Student: At the heart of this site, a target lysine forms salt bridges with two binder aspartates. The target is the multifunctional nucleotidyltransferase/glutamate rich protein GrpB/ribosomal protein alanine acetyltransferase from Legionellaceae: MNSNNDDFKIETQRLVLRPFNFEDLDAFSLICSDPKVMRFIGDGQPLDKETVRERMESWITSYEEQGFGLLALTLKENGKFLGFCGLMPQVVDGESYIELGYRLDSAFWGQGIASEAAKAVRDFAFKQLGLTHLISIIQVDNLASKKVAQNIGMDHLKRTHFKDVLVDVYFMKPNIFLDKNDNN

The binder is a nanobody, which starts as: EVQLVESGGGTVQPGGSLRLSCEVSGTISRIYLMGWDRQAPGKQRELVATIFDSGGTIYADSVKGRFAISRDKDKNTVYLEMNNLKPEDTAVYYCDVVGRRAGSGSLFASWGQGTQVTVSS

Folding the sequences together gives this model.
């Protein structure tokens, strides 16, 4: 442990991404109770507060063990909890990957916030963690999430089943074009 | 310094075949993956195929079953066998690599200058 982890954050123009803490439970539970938010997550059902608590506990533990994970997404100006953006190990069709995922309060959709957060997490993953590639796993009708994946530079890789749901998998490597102007 | 040299592009008729190659050179301590992307006029760049250091491969759905990626680890060279080519495969094809520089150990990602593939009658 790690009081150093309590100080960790990623800042963007409008956002602060930080580790979850248990004070986030009420705000996150409200987001996960929203049918619009959950429509394209898992079986499409809103989550009760106990399920949200269990998942948050798992994510906090995972972050402490791995040194990365899902991060609470907050508004820089007032600290309002908006959802999450971060990294999660996944197995797709028998192969291990690191997924970049995000979930945002519906009141803040349409403002470029998911893309802003995802770009910051992407850069952290490649530049600080040294990851060599990323995926996003997106249910086939979730067009908004596909747009975020495209905005951060991912390509459609394949359509497959993941946990019995039909999904599109998006994939990216580090942004080679930015490095090319540095003459390697 | 890391350099990528692509070759094997050209013009073929629909149904034809081409083999692209890309040799990676420079001060490299490790390569994690190599691959091919492509960009058609007026379209976004898209992934075509990737091969990992482990030997695992990924293909875009649009090329699966027609294209095969392989590598020669001794020569740091990646190949793309393209069969049953279609007009929609017309694009500039870019070799790419993700690895670590010798000495510093810093992560790098590089793309080559690209090689044109044209499929037309």
């Amino acid at each position: 442990m790690n009081s150093n982890n309590d100080d960790f954050k990623i800042e963007t123009q409008r956002l602060v991404l930080r580790p979850f803490n248990f004070e986030d439970l009420d705000a996150f539970s409200l987001i996960c109770s929203d049918p619009k938010v959950m429509r394209f997550i898992g079986d499409g059902q809103p989550l009760d507060k106990e399920t949200v608590r269990e998942r948050m506990e798992s994510w906090i533990t995972s972050y402490e063990e791995q040194g990365f994970g899902l991060l609470a997404l907050t508004l820089k100006e007032n600290g309002k909890f908006l959802g999450f953006c971060g990294l999660m190990p996944q197995v797709v069709d028998g192969e291990s990957y690191i997924e970049l995922g995000y979930r945002l309060d519906s009141a803040f959709w349409g403002q470029g916030i998911a893309s802003e957060a995802a770009k910051a997490v992407r850069d952290f993953a490649f530049k600080q963690l040294g990851l060599t590639h990323l995926i996003s796993i997106i249910q086939v009708d979730n067009l908004a999430s596909k747009k975020v994946a495209q905005n951060i530079g991912m390509d459609h890789l394949k359509r497959t089943h993941f946990k019995d749901v039909l999904v599109d998998v998006y994939f990216m490597k580090p942004n080679i074009f930015l490095d090319k102007n540095d003459n390697n | 310094e890391v350099q990528l040299v692509e070759s094997g592009g050209g013009t073929v008729q629909p149904g034809g075949s081409l083999r692209l190659s890309c040799e990676v050179s420079g001060t490299i301590s490790r390569i994690y993956l190599m691959g091919w992307d492509r960009q058609a006029p007026g379209k976004q760049r898209e992934l075509v195929a990737t091969i990992f250091d482990s030997g695992g491969t990924i293909y875009a759905d649009s090329v699966k079953g027609r294209f095969a990626i392989s590598r020669d680890k001794d020569k740091n060279t990646v190949y793309l066998e393209m069969n049953n080519l279609k007009p929609e495969d017309t694009a500039v094809y870019y070799c790419d690599v993700v690895g670590r520089r010798a000495g510093s150990g810093s992560l790098f990602a590089s793309w080559g200058q690209g090689t044109q593939v044209t499929v037309s009658s």

How should I read the comparisons?

Tutor: Structures and outcomes alike are computed rather than measured, with each effect drawn from comparing how predicted interfaces score. Each variant is judged against the parent, the best design so far. Numbering runs sequentially along each chain, without an antibody scheme. Your lysine is K173, and its binder partners are D37 and D96.

Student: In the binder's CDR2, I58 rests against target L157 and F171. What does I58L do?

Tutor: Predicted binding is essentially unchanged, so the parent stays. Leucine meets the same two residues, suggesting that this hydrophobic patch accepts either shape at this size.

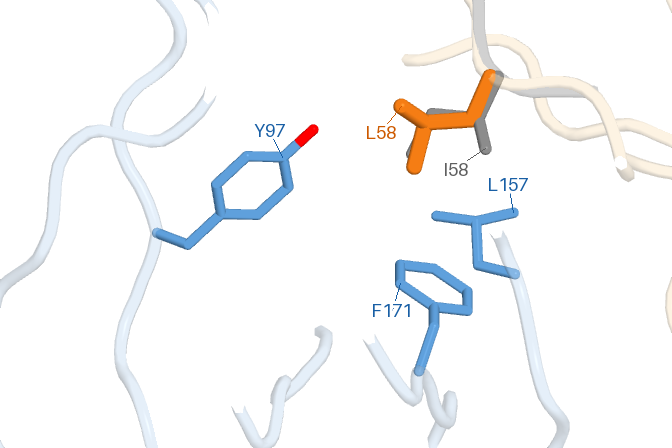
I58L near target Y97, L157 and F171, with the old side chain gray, the new one orange and target residues blue. In every panel, a dashed line is a polar contact in that particular model; the description keeps to bonds found in a majority of the models.

Student: G35 in CDR1 only grazes target K173. What about G35D?

Tutor: It is expected to be a weaker binder, with no reliable placement on the target. An acid might seem to suit the lysine, but it may lack room, or repel the aspartates already there.

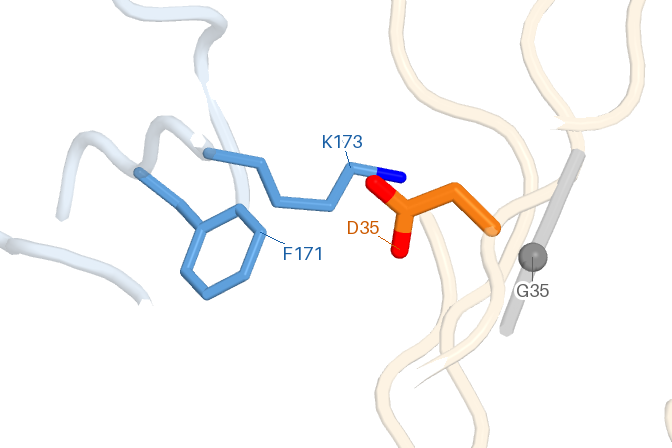
G35D laid onto the parent's pose, near target F171 and K173.

Student: D96 in CDR3 pairs with target K173. Does D96E change anything?

Tutor: The modelled interaction gets weaker, and the binding arrangement becomes uncertain. Glutamate keeps the charge but adds a methylene, so the salt bridge probably depends on reach too.

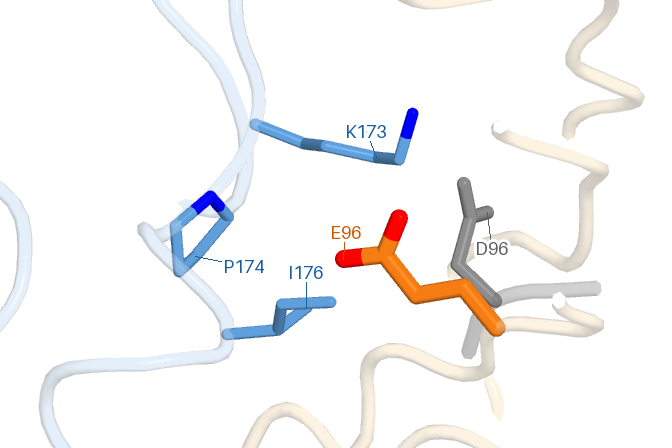
D96E beside target K173, P174 and I176.

Student: L33 in CDR1 lies against target T132, H133 and K173. How does L33R fare?

Tutor: It is inferior by the score, and no dependable pose emerges. Arginine would bring a positive charge close to K173 while giving up compact hydrophobic packing, and either could hurt.

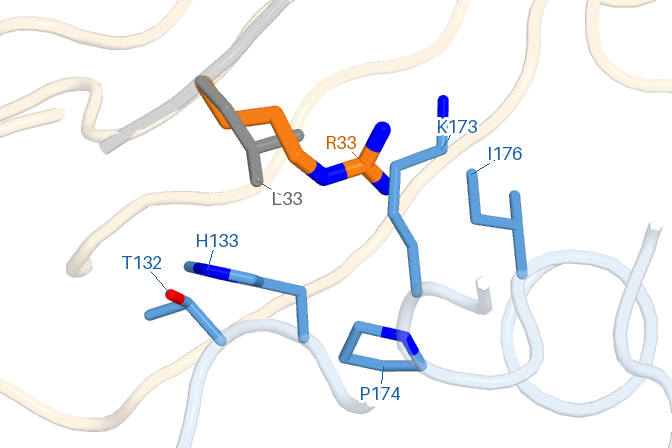
L33R laid onto the parent's pose, near target T132, H133 and K173.

Student: A109 in CDR3 touches target P174. What happens with A109G?

Tutor: Predicted binding is weaker, with no settled position for the nanobody. Glycine removes the methyl group that meets the proline and may also loosen the backbone.

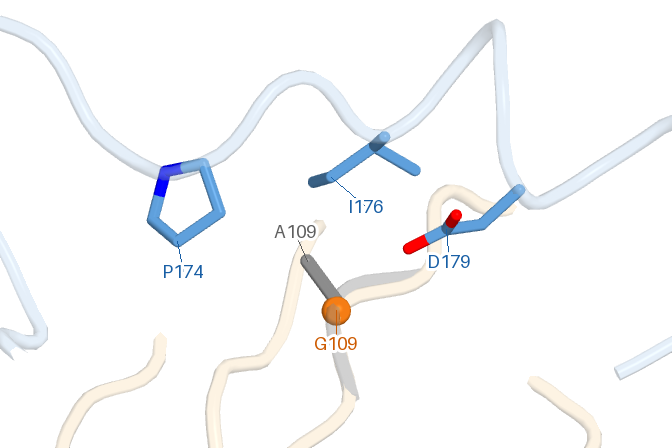
A109G laid onto the parent's pose, near target P174, I176 and D179.

Student: G56 in CDR2 has no consistent contact with the target. What about G56H?

Tutor: That substitution is predicted to stabilize the complex, and the variant becomes the parent. Histidine packs against target E95 and hydrogen-bonds to Y97, while binder L33 loses its contact with target H133. The new polar foothold apparently outweighs that loss.

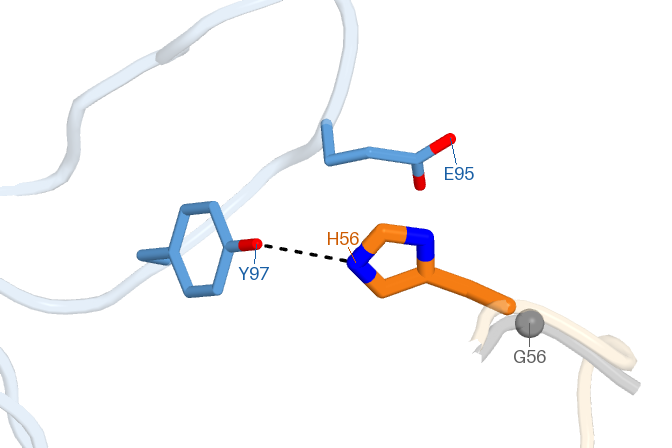
G56H beside target E95 and Y97.

Student: Back at the salt bridge between binder D96 and target K173, what does D96N do?

Tutor: The modelled interaction gets much weaker, leaving no trustworthy pose. Asparagine is about the same size but neutral, which points to the negative charge as important.

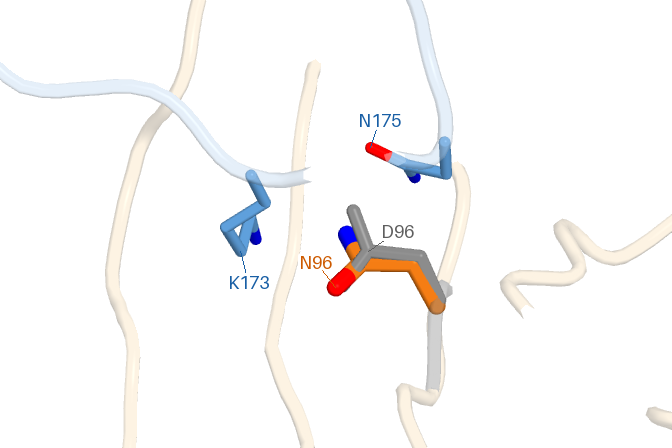
D96N laid onto the parent's pose, near target K173 and N175.

Student: And A109D, replacing the methyl group that meets target P174?

Tutor: Expect a far weaker binder, one the prediction cannot place with confidence. A carboxylate is probably costly to bury against proline. Taken with the glycine variant, this suggests a need for a small nonpolar side chain.

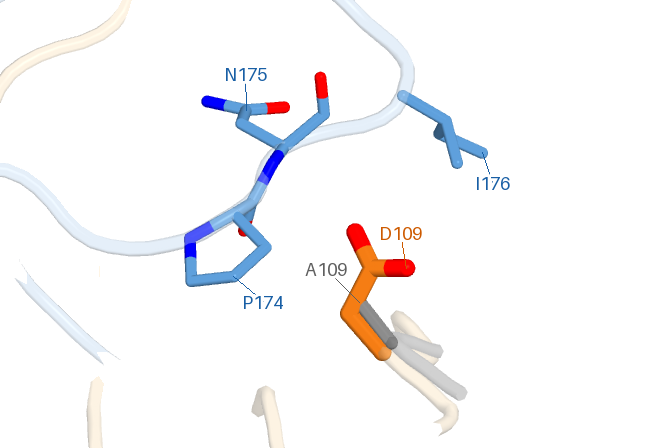
A109D beside target P174, N175 and I176.

Student: F52 in CDR2 packs against target H133 and F171. How does F52H compare?

Tutor: It is far inferior by the score, and its docking is unresolved. Histidine is aromatic too, but smaller and more polar, so it likely covers this patch poorly.

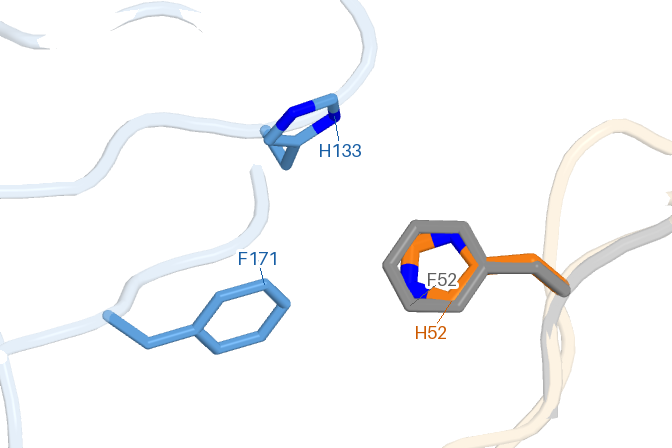
F52H laid onto the parent's pose, near target H133 and F171.

Student: Y32 in CDR1 leans on target T132. What comes of Y32L?

Tutor: Predicted binding is weaker. Without a reliable pose the cause is unclear, though branched leucine may fit this spot less well than a flat ring.

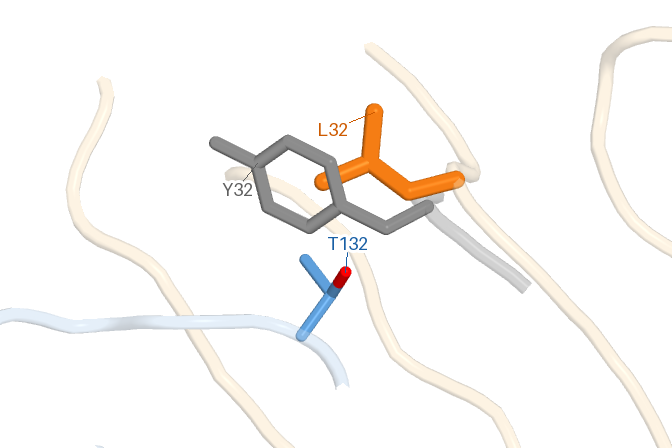
Y32L beside target T132.

Student: Binder I58 still sits on target L157 and F171. What about I58W?

Tutor: It is predicted to destabilize the complex greatly, and no convincing arrangement remains. Since leucine is tolerated, the likely problem is tryptophan's bulk.

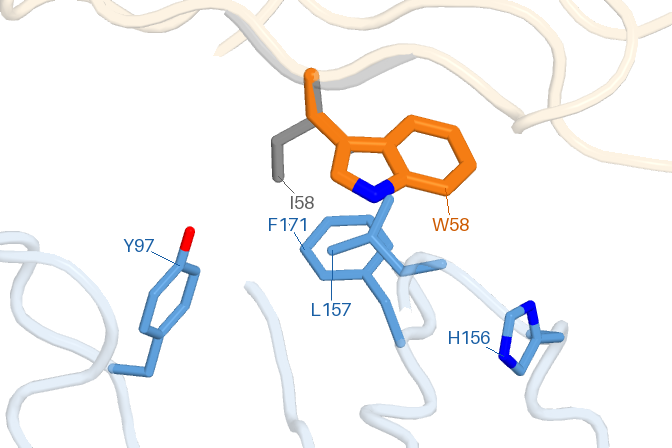
I58W laid onto the parent's pose, near target Y97, H156, L157 and F171.

Student: L107 in CDR3 contacts target G130. What does L107P do?

Tutor: The modelled interaction gets stronger, so this is the new parent, carrying H56 and P107. Proline still meets G130, and the pose shifts. The contact alone doesn't explain the gain, but proline may hold the loop in a suitable shape.

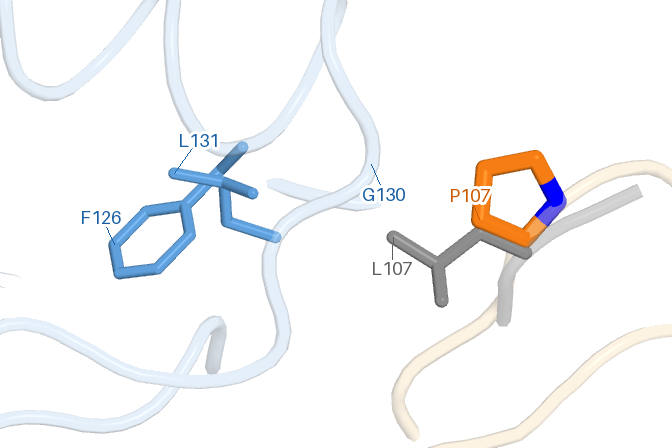
L107P near target F126, G130 and L131.

Student: Binder H56 packs against target E95 and hydrogen-bonds to Y97. What happens with H56A?

Tutor: Predicted binding is much weaker, and the placement becomes doubtful. Alanine, like the original glycine, cannot supply that side-chain hydrogen bond, which supports the idea that histidine's contacts matter.

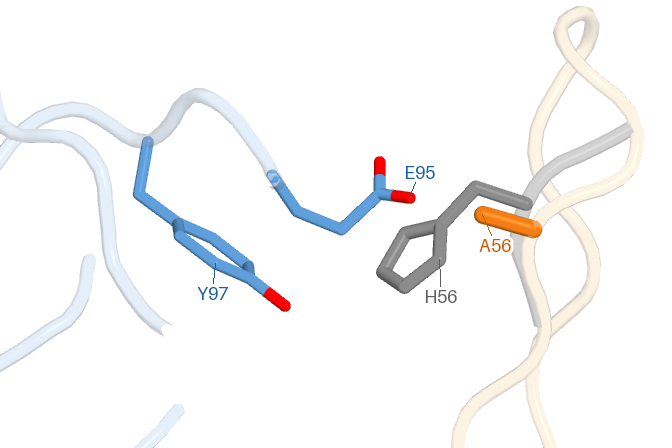
H56A beside target E95 and Y97.

Student: S106 in CDR3 makes no lasting target contact. And S106D?

Tutor: The two are about level by the score, so the parent is kept. Aspartate finds no steady partner either, which probably explains why its charge matters little.

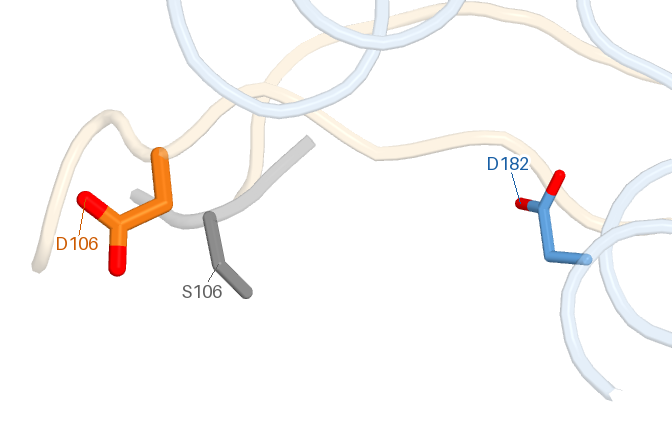
S106D near target D182.

Student: Binder Y32 still lies on target T132. How does Y32G fare?

Tutor: It is expected to be a stronger binder and becomes the parent, adding G32 to H56 and P107. Glycine hardly reaches T132, but two CDR3 contacts appear: R100 hydrogen-bonds to the backbone of target L129, and R101 packs against target N184. Removing the side chain may give the loops room or flexibility to settle, which leucine would not offer.

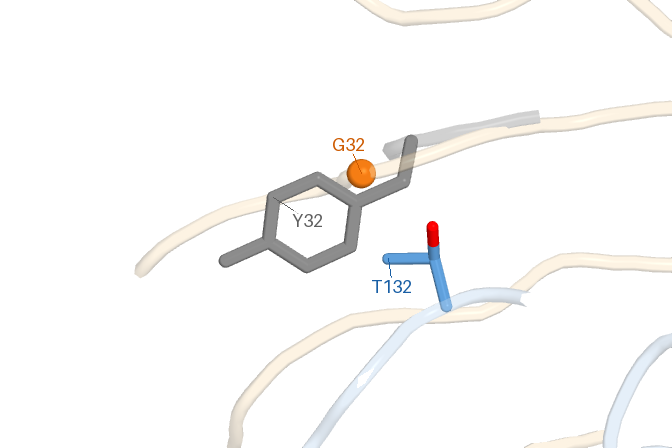
Y32G beside target T132.

Student: S104 in CDR3 has no regular partner on the target. What about S104T?

Tutor: Predicted binding hardly moves, and the parent stands. Threonine has no regular partner either. Binder R101 loses its packing against target N184, suggesting that this contact contributes little.

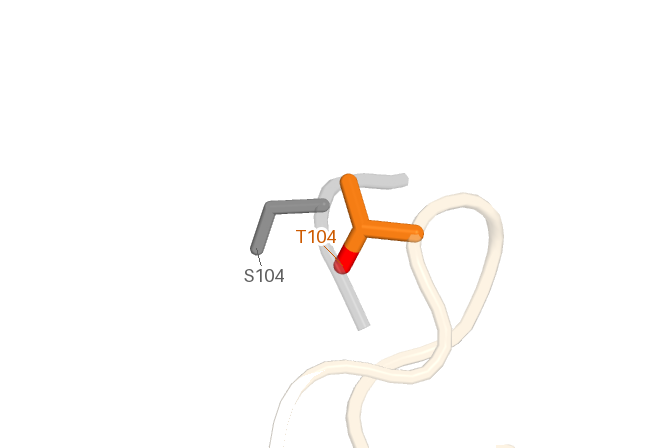
S104T, with no target residue close enough to be drawn.

Student: What about D96H, at the binder aspartate paired with target K173?

Tutor: The variant is inferior by the score and is not kept. It takes a different pose, with histidine hydrogen-bonding to the backbone of target L129 and packing against G130. Those contacts apparently fail to make up for the lost salt bridge.

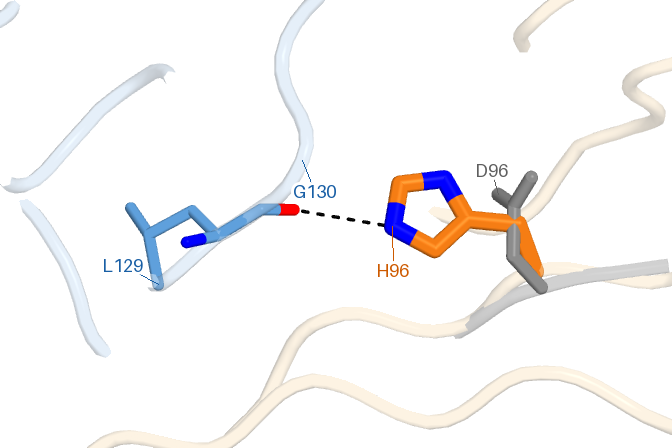
D96H near target L129 and G130, with the parent laid onto the new pose.

Student: Which design is best overall?

Tutor: The one carrying Y32G, G56H and L107P. Its predicted binding is much stronger than the starting design's, though confidence in the interface is only moderate. Its sequence is: EVQLVESGGGTVQPGGSLRLSCEVSGTISRIGLMGWDRQAPGKQRELVATIFDSGHTIYADSVKGRFAISRDKDKNTVYLEMNNLKPEDTAVYYCDVVGRRAGSGSPFASWGQGTQVTVSS

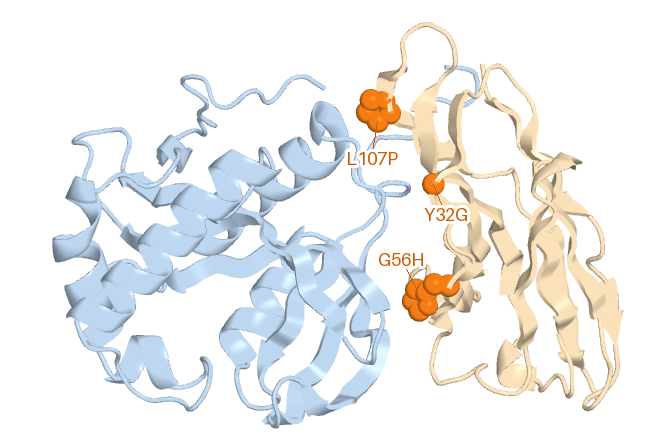
The whole final complex, with the target pale blue, the binder pale orange and side chains that differ from the start as orange spheres.

Student: So what does this target want from a binder?

Tutor: The predictions favor aspartate at binder position 96, with both the charge and the reach for target K173. Binder D37 and T50 also engage that lysine, though neither is varied here.

Around this polar centre they favor well-fitted nonpolar side chains: L33 against target T132 and K173, F52 against H133 and F171, isoleucine or leucine at 58 against L157 and F171, and little A109 against P174. At the edge, binder H56 supplies hydrogen bonds to target E95 and Y97. Glycine at 32 and proline at 107 seem to help through loop shape or room, while 104 and 106 tolerate the substitutions tried.

The predictions argue against lengthening or neutralizing D96, adding charge at 33, 35 or 109, making 52 more polar, putting leucine at 32 or a bulky ring at 58, and trimming H56 or A109.